Student: The target is a bacterial acetyltransferase of the isoleucine patch superfamily: MERKELLERMSRGEIIRGGSDLHAAMHEISQEALRIIAALNSGYQDPGEVRRLLGALTGQEIDTSVTVFPPLRSDFGKALRVGRDVFINSGCAFQDQGGITIGDGAVVGASSTVTKDVPAGAVVVGTPAKQISSVPGYER

The starting design is a 75-residue minibinder: GLEEILERILEFFKKYLSPEEAESAFEIAKYLIKRNGFNEDVKEVIVELFRAFNPDSGDEFEEFMEELLEEYKEN

Computed backbone of the complex, before any changes:
Amino acid sequence: MERKELLERMSRGEIIRGGSDLHAAMHEISQEALRIIAALNSGYQDPGEVRRLLGALTGQEIDTSVTVFPPLRSDFGKALRVGRDVFINSGCAFQDQGGITIGDGAVVGASSTVTKDVPAGAVVVGTPAKQISSVPGYER
Amino acid sequence: GLEEILERILEFFKKYLSPEEAESAFEIAKYLIKRNGFNEDVKEVIVELFRAFNPDSGDEFEEFMEELLEEYKEN
Repeated sequence: MERKELLERMSRGEIIRGGSDLHAAMHEISQEALRIIAALNSGYQDPGEVRRLLGALTGQEIDTSVTVFPPLRSDFGKALRVGRDVFINSGCAFQDQGGITIGDGAVVGASSTVTKDVPAGAVVVGTPAKQISSVPGYER
Repeated sequence: GLEEILERILEFFKKYLSPEEAESAFEIAKYLIKRNGFNEDVKEVIVELFRAFNPDSGDEFEEFMEELLEEYKEN
């Protein structure tokens, strides 16, 4: 199973059943994510390197306005999308196998566990992350 | 300037929040003030952030932030 096809099927919300060829491809992507996360969380990284590693993790080009403070965890990586002007504080976890979009201007507070999309401009905190406020101007 | 504003916010946070909460809340407040400026909208967000961690002192913090914003506007 091509990983491109897997990612497309997951973006459509398809259920990935155990014992399928898709399950093996999911495992490989998850293993890649673990290796990238180990690098991301390994000591001090300058902001440009943090964004580069987040880009490798998510498979997207990360906007230069994005601020992330490691450590960061992700269950899958390739199903996480990060908007412009996003701030992710240290110790956050993303349960992104089902897809998570962090909207433009969103703020994720320290040690939060994000289990679903974060709307544009939302300020979320906690485990699980819940919205406590919203910054105007990001058009939720 | 903004450095003094940020120091006073941090001092309030440390008095009413645990060390971990104060650090977390302050990093958000500092980020928002630098990104969006210190204005009524950002003040409201920071007050809501504080109330999420310490609802009992929320009114005191709101009053503090209102005075702080007025001082900032006068400079």

Where do they meet?

Tutor: The structures and binding effects here all come from computation, not measurement. On binder helix 2, Ile28 and Tyr31 lie against target Val107, Tyr31 also covers Phe87, and Arg35 reaches the backbone of Asp85 and Gly105, all in target loops. On binder helix 3, Leu49 and Ala52 rest on target Ile132 and Glu48 meets Ser133, both in a strand, while Asp41 touches target Pro136.

Student: What about aspartate in place of binder Glu27, which only grazes target Phe87 and Asn89?

Tutor: The modelled interaction gets stronger, so this candidate becomes the incumbent, the design that further substitutions build on. Asp27 hydrogen-bonds to Asn89, and binder Ile28 gains contact with target Val123. The shorter side chain probably positions its carboxylate better.

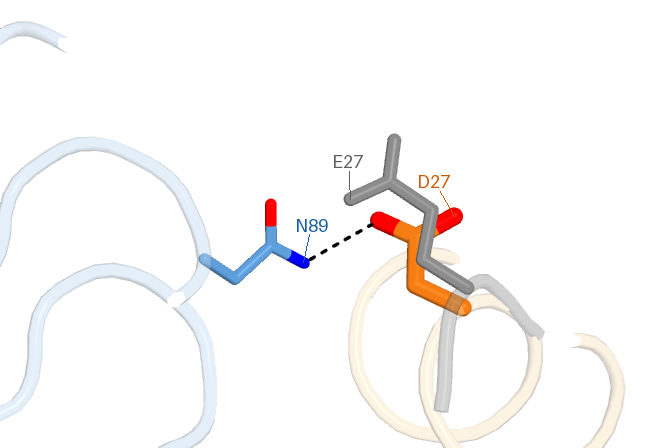
Aspartate in place of Glu27 beside target Asn89, with the old side chain gray, the new one orange and the target blue. These views use one predicted model apiece and draw its polar contacts as dashes; only those that persist from model to model count as bonds in the text.

Student: Suppose asparagine goes in place of Asp27, the partner of target Asn89, and leucine in place of Asn36, which skims target Val135 and Tyr138 from helix 2.

Tutor: The modelled interaction gets much weaker. Leu36 reaches target Pro136, but the Asn89 bond disappears and binder Arg35 loses target Gly105 and Tyr138. Either substitution could be responsible.

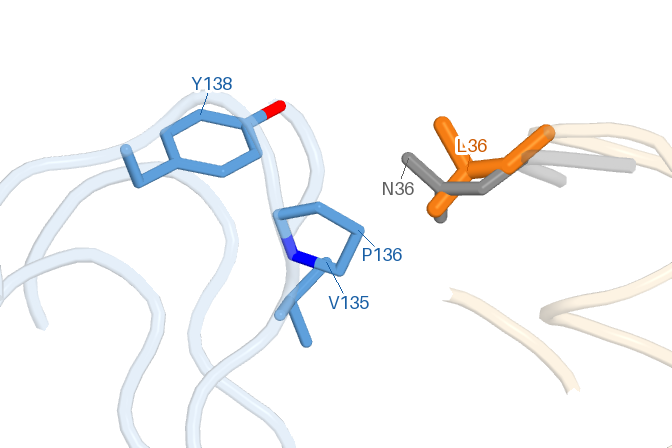
Leucine in place of Asn36, with target Val135, Pro136 and Tyr138.

Student: And glycine alone in place of Asp27, which bonds to target Asn89?

Tutor: That weakens the modelled interaction. Glycine has no side chain to make the bond, which likely explains the loss, though it may also loosen the helix.

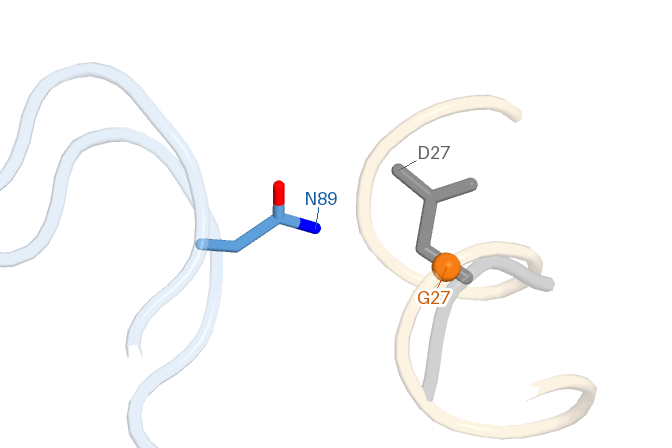
Glycine in place of Asp27, near target Asn89.

Student: How about histidine in place of Tyr31 with lysine in place of Arg35? Both originals hydrogen-bond to the backbone of target Asp85.

Tutor: The modelled interaction becomes far weaker. His31 keeps target Phe87 but loses Val107 and the backbone bond, while Lys35 trades arginine's contacts for a salt bridge to Asp85. Binder Ile28 and Val45 also lose target Val123 and Val135, respectively. These scattered losses may add up.

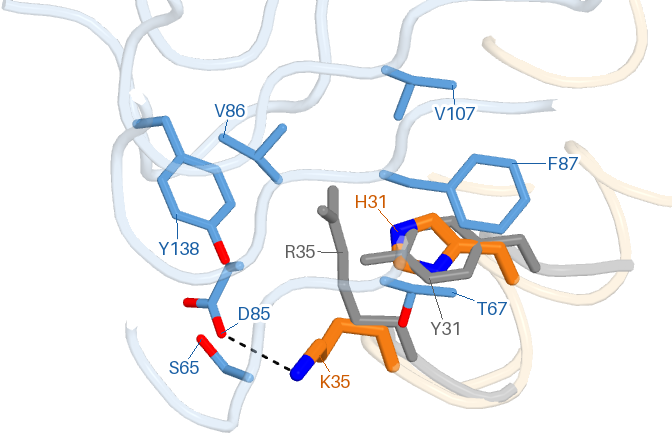
Histidine in place of Tyr31 and lysine in place of Arg35, with target Asp85, Phe87, Val107 and Tyr138.

Student: Ser24, on binder helix 2, hardly reaches target Ala110. What does aspartate in place of Ser24 do?

Tutor: It strengthens the modelled interaction and joins Asp27 in the incumbent. Asp24 sits against target Gly109 and Ala110, hydrogen-bonding to Asn89 and the Ala110 backbone. A carboxylate suits such amide donors, which seems to outweigh binder Ile28 losing target Val123.

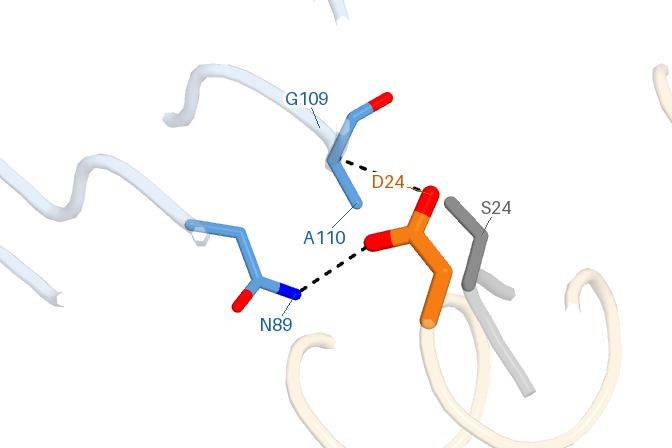
Aspartate in place of Ser24, with target Asn89, Gly109 and Ala110.

Student: What of histidine in place of Tyr31 by itself? The tyrosine still touches target Asp85, Phe87 and Val107.

Tutor: The modelled interaction is about the same, so the incumbent stays. His31 retains only Phe87, suggesting that tyrosine's other contacts are dispensable here.

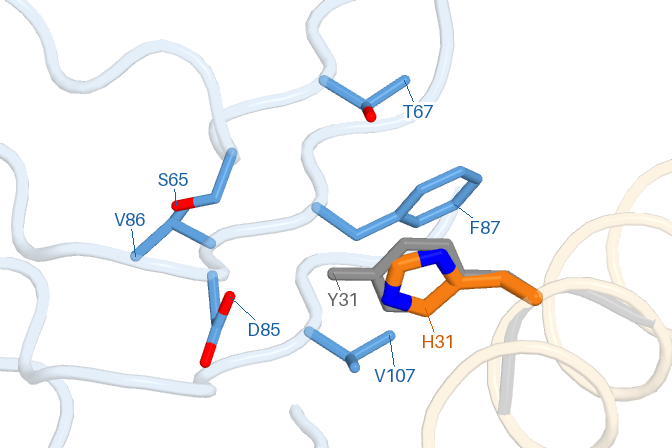
Histidine in place of Tyr31, with target Asp85, Phe87 and Val107.

Student: On helix 3, Glu48 lies against target Ser133 and hydrogen-bonds to it. What happens with leucine in place of Glu48?

Tutor: The modelled interaction gets much weaker, and the binder can no longer be placed reliably. Leucine's side chain cannot hydrogen-bond, so this spot plausibly needs a polar group.

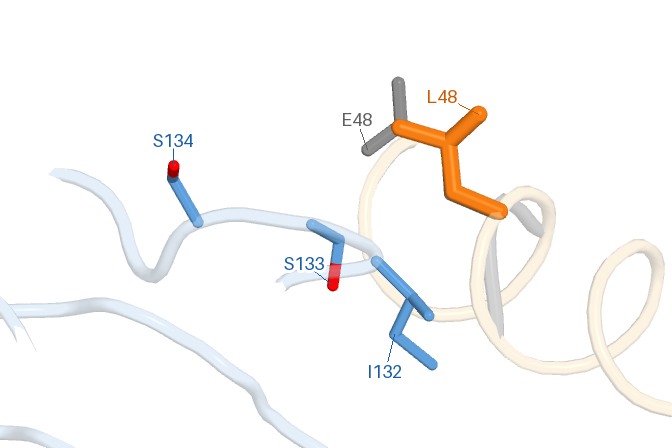
Leucine in place of Glu48, with target Ile132, Ser133 and Ser134.

Student: And just lysine in place of Arg35, which contacts target Asp85, Gly105 and Tyr138?

Tutor: There is little change in the modelled interaction, and arginine stays. Lys35 forms a salt bridge with Asp85, perhaps offsetting the loss of arginine's contacts and of those from binder Tyr31 to target Val107 and binder Val45 to target Val135. So His31 and Lys35 are each tolerated alone. Their costly pairing lacks Asp24, however, which makes the comparison imperfect.

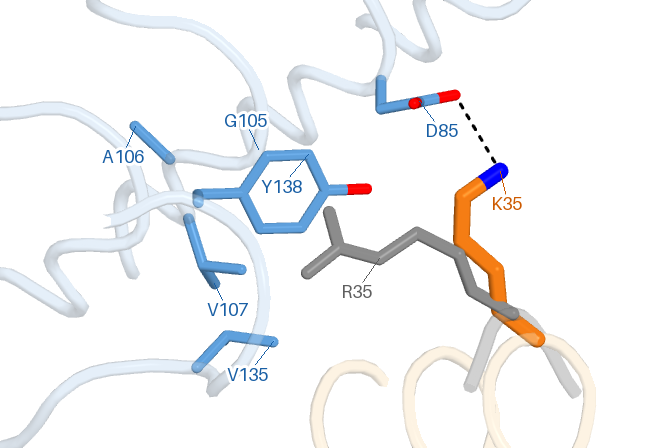
Lysine in place of Arg35, with target Asp85, Gly105 and Tyr138.

Student: What about arginine in place of Ile28, which rests on target Val107?

Tutor: A far weaker modelled interaction results, with no trustworthy arrangement from which to read contacts. A long, charged side chain probably fits poorly against this nonpolar patch.

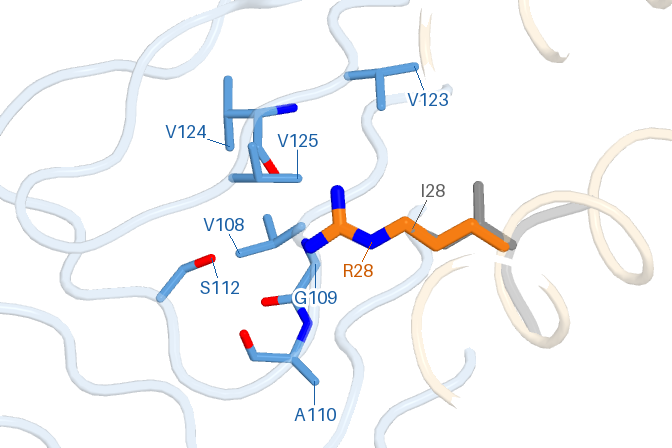
Arginine in place of Ile28, overlaid on the incumbent's pose, with target Gly109, Val123 and Val125.

Student: Take leucine in place of Tyr31, whose ring meets target Phe87 and Val107. How does that fare?

Tutor: The modelled interaction gets weaker. Leu31 touches only Phe87, and binder Leu32 comes away from target Val135. Histidine also keeps only Phe87, without penalty, so the difference may lie in shape or in that neighbouring loss.

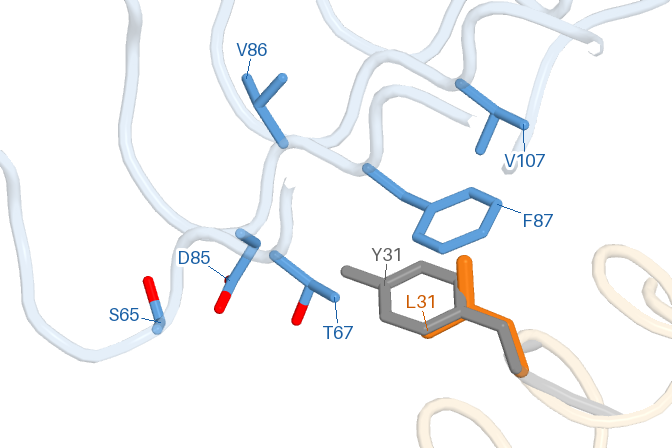
Leucine in place of Tyr31, with target Asp85, Phe87 and Val107.

Student: Consider tyrosine in place of both Leu32, which leans on target Val135, and Arg35, which reaches target Asp85, Gly105 and Tyr138.

Tutor: Together they greatly weaken the modelled interaction, leaving the binder's position uncertain. The bulky rings may crowd the interface, but their effects cannot be separated here.

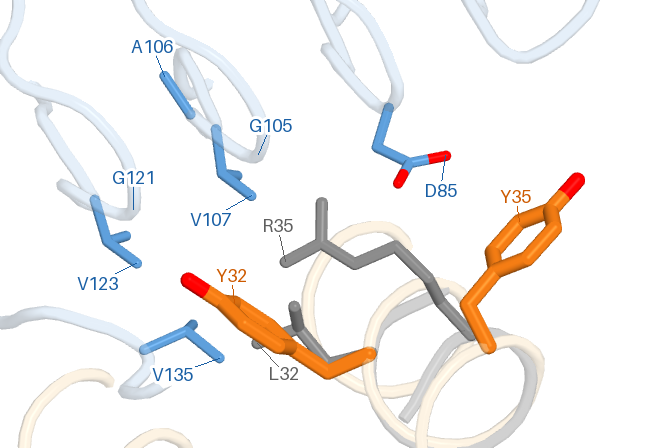
Tyrosine in place of both Leu32 and Arg35, overlaid on the incumbent's pose, with target Asp85, Gly105, Val107 and Val135.

Student: And isoleucine in place of Tyr31, against target Asp85, Phe87 and Val107?

Tutor: This candidate's modelled interaction is weaker. Ile31 holds only Phe87, which binder Asp27 now touches too. Binder Arg35 leaves target Gly105 and Tyr138 for the backbone of Ser65. As with leucine, disturbing a neighbour may be the cost.

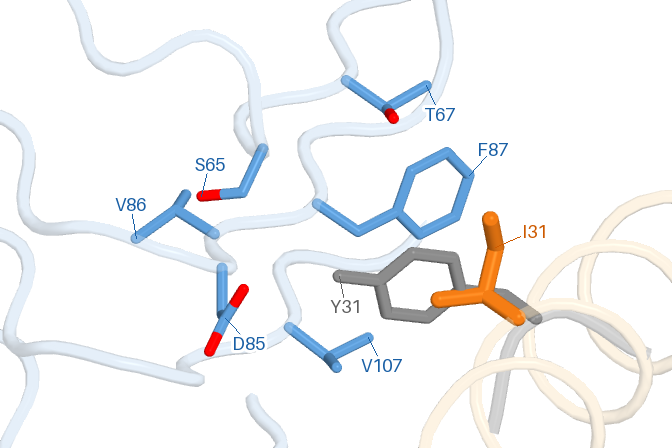
Isoleucine in place of Tyr31, with target Ser65, Asp85, Phe87 and Val107.

Student: What about tyrosine in place of Asn36, which brushes target Val135 and Tyr138, plus aspartate in place of Glu48, the partner of target Ser133?

Tutor: The modelled interaction gets stronger, and both enter the incumbent. Tyr36 lies against Val135 and Tyr138 and hydrogen-bonds to the latter, while Asp48 preserves the Ser133 contacts. Binder Ile28 gains target Phe87, and Arg35 swaps its backbone bond to target Asp85 for a salt bridge. Binder Tyr31 and Leu32 lose target Val107 and Val135, respectively. The ring's reach is a plausible explanation, but neither substitution is tested alone.

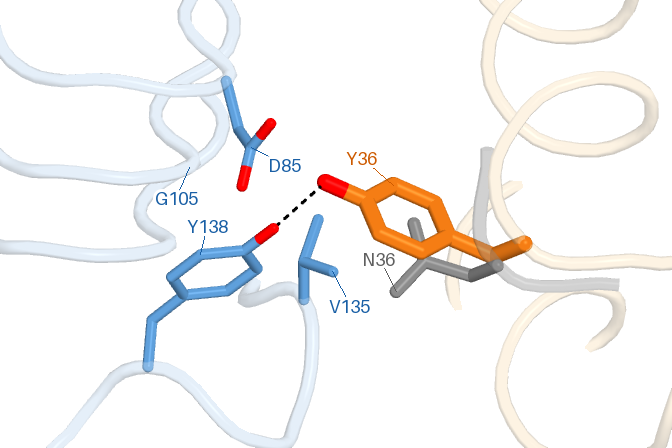
Tyrosine in place of Asn36, with target Val135 and Tyr138.

Student: Now Tyr31 touches target Asp85 and Phe87, and Val45 only skirts target Val123 and the stretch from Ser133 to Pro136. What of histidine in place of Tyr31 with isoleucine in place of Val45?

Tutor: The modelled interaction holds roughly steady, and neither is kept. His31 retains Phe87 without the Asp85 bond, and the larger Ile45 reaches target Ser134 and Val135. The changes may cancel, or each may matter little.

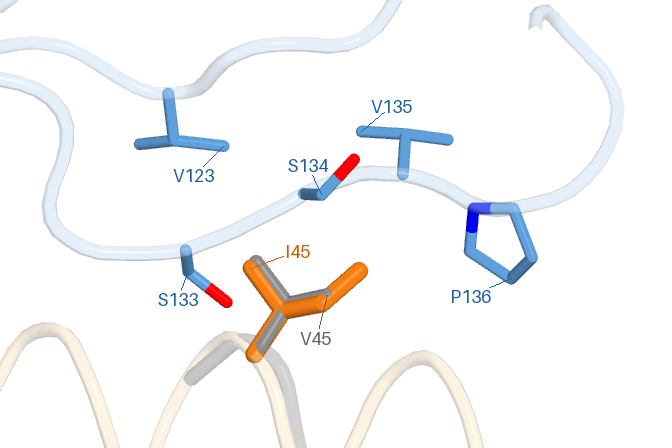
Isoleucine in place of Val45, with target Val123, Ser134 and Val135.

Student: How about tyrosine in place of Arg35, now salt-bridged to target Asp85?

Tutor: The modelled interaction weakens. Tyr35 touches Asp85 and hydrogen-bonds to it, but is uncharged. Since lysine alone is tolerated in an earlier incumbent, a flexible, positive side chain seems preferable.

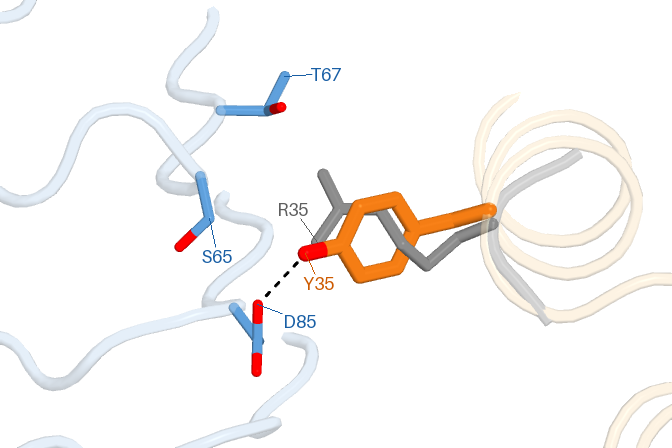
Tyrosine in place of Arg35, with target Ser65, Thr67 and Asp85.

Student: Suppose tyrosine goes in place of Asp24, which engages target Asn89, Gly109 and Ala110, and leucine in place of Tyr36, which engages target Val135 and Tyr138.

Tutor: That makes the modelled interaction much weaker. Tyr24 keeps Gly109 and Ala110 and adds target Val125, but loses the Asn89 bond, while Leu36 scarcely reaches its neighbours. Binder Tyr31 regains target Val107, and Ile28 loses target Phe87. Losing hydrogen bonds at both ends of the helix's contact face may be the cause.

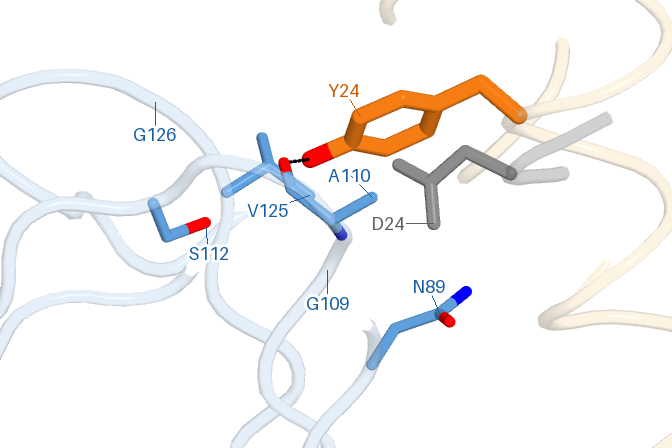
Tyrosine in place of Asp24, with target Asn89, Gly109, Ala110 and Val125.

Student: And valine in place of Tyr31, which meets target Phe87 and the Asp85 backbone?

Tutor: The modelled interaction is essentially unchanged, so tyrosine stays. Val31 keeps Phe87, binder Asp27 gains packing against target Phe69, Phe87 and Asn89, and binder Arg35 loses its salt bridge. These may balance, though the contacts do not clearly explain why valine is tolerated when leucine and isoleucine, in an earlier incumbent, are not.

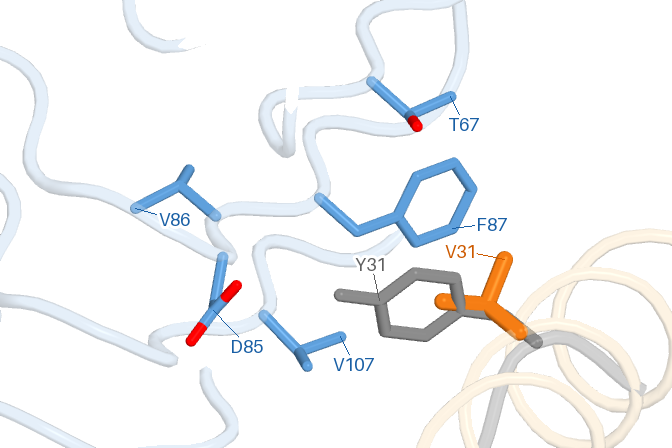
Valine in place of Tyr31, with target Asp85, Phe87 and Val107.

Student: Which design comes out best overall?

Tutor: The incumbent carrying Asp24, Asp27, Tyr36 and Asp48, whose modelled interaction is far stronger than the starting design's: GLEEILERILEFFKKYLSPEEAEDAFDIAKYLIKRYGFNEDVKEVIVDLFRAFNPDSGDEFEEFMEELLEEYKEN

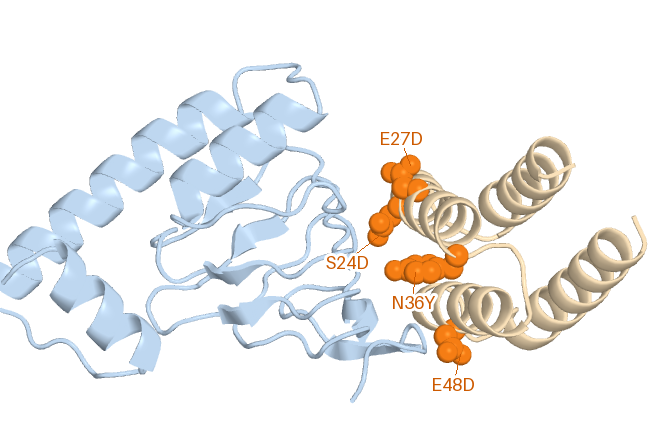
The final complex, with the target pale blue, the binder pale orange and side chains that differ from the start as orange spheres.

Student: So what does this target want from a binder?

Tutor: The predictions favor short carboxylates at binder positions 24 and 27, both bonding to target Asn89. They favor nonpolar packing from binder Ile28 onto target Phe87 and Val107, and the best design keeps Leu49 and Ala52 on target Ile132 and Asp41 on target Pro136, though those are never varied. Position 35 does best with a positive side chain near target Asp85. Tyrosine at 36, against target Val135 and Tyr138, is favored together with aspartate at 48, bonding to target Ser133. Position 31 touches target Phe87 in every form tried, with histidine or valine matching tyrosine in some settings.

They argue against arginine at 28, leucine at 48, glycine at 27, leucine or isoleucine at 31 and tyrosine at 35, and against assuming that substitutions tolerated separately can be combined in another background.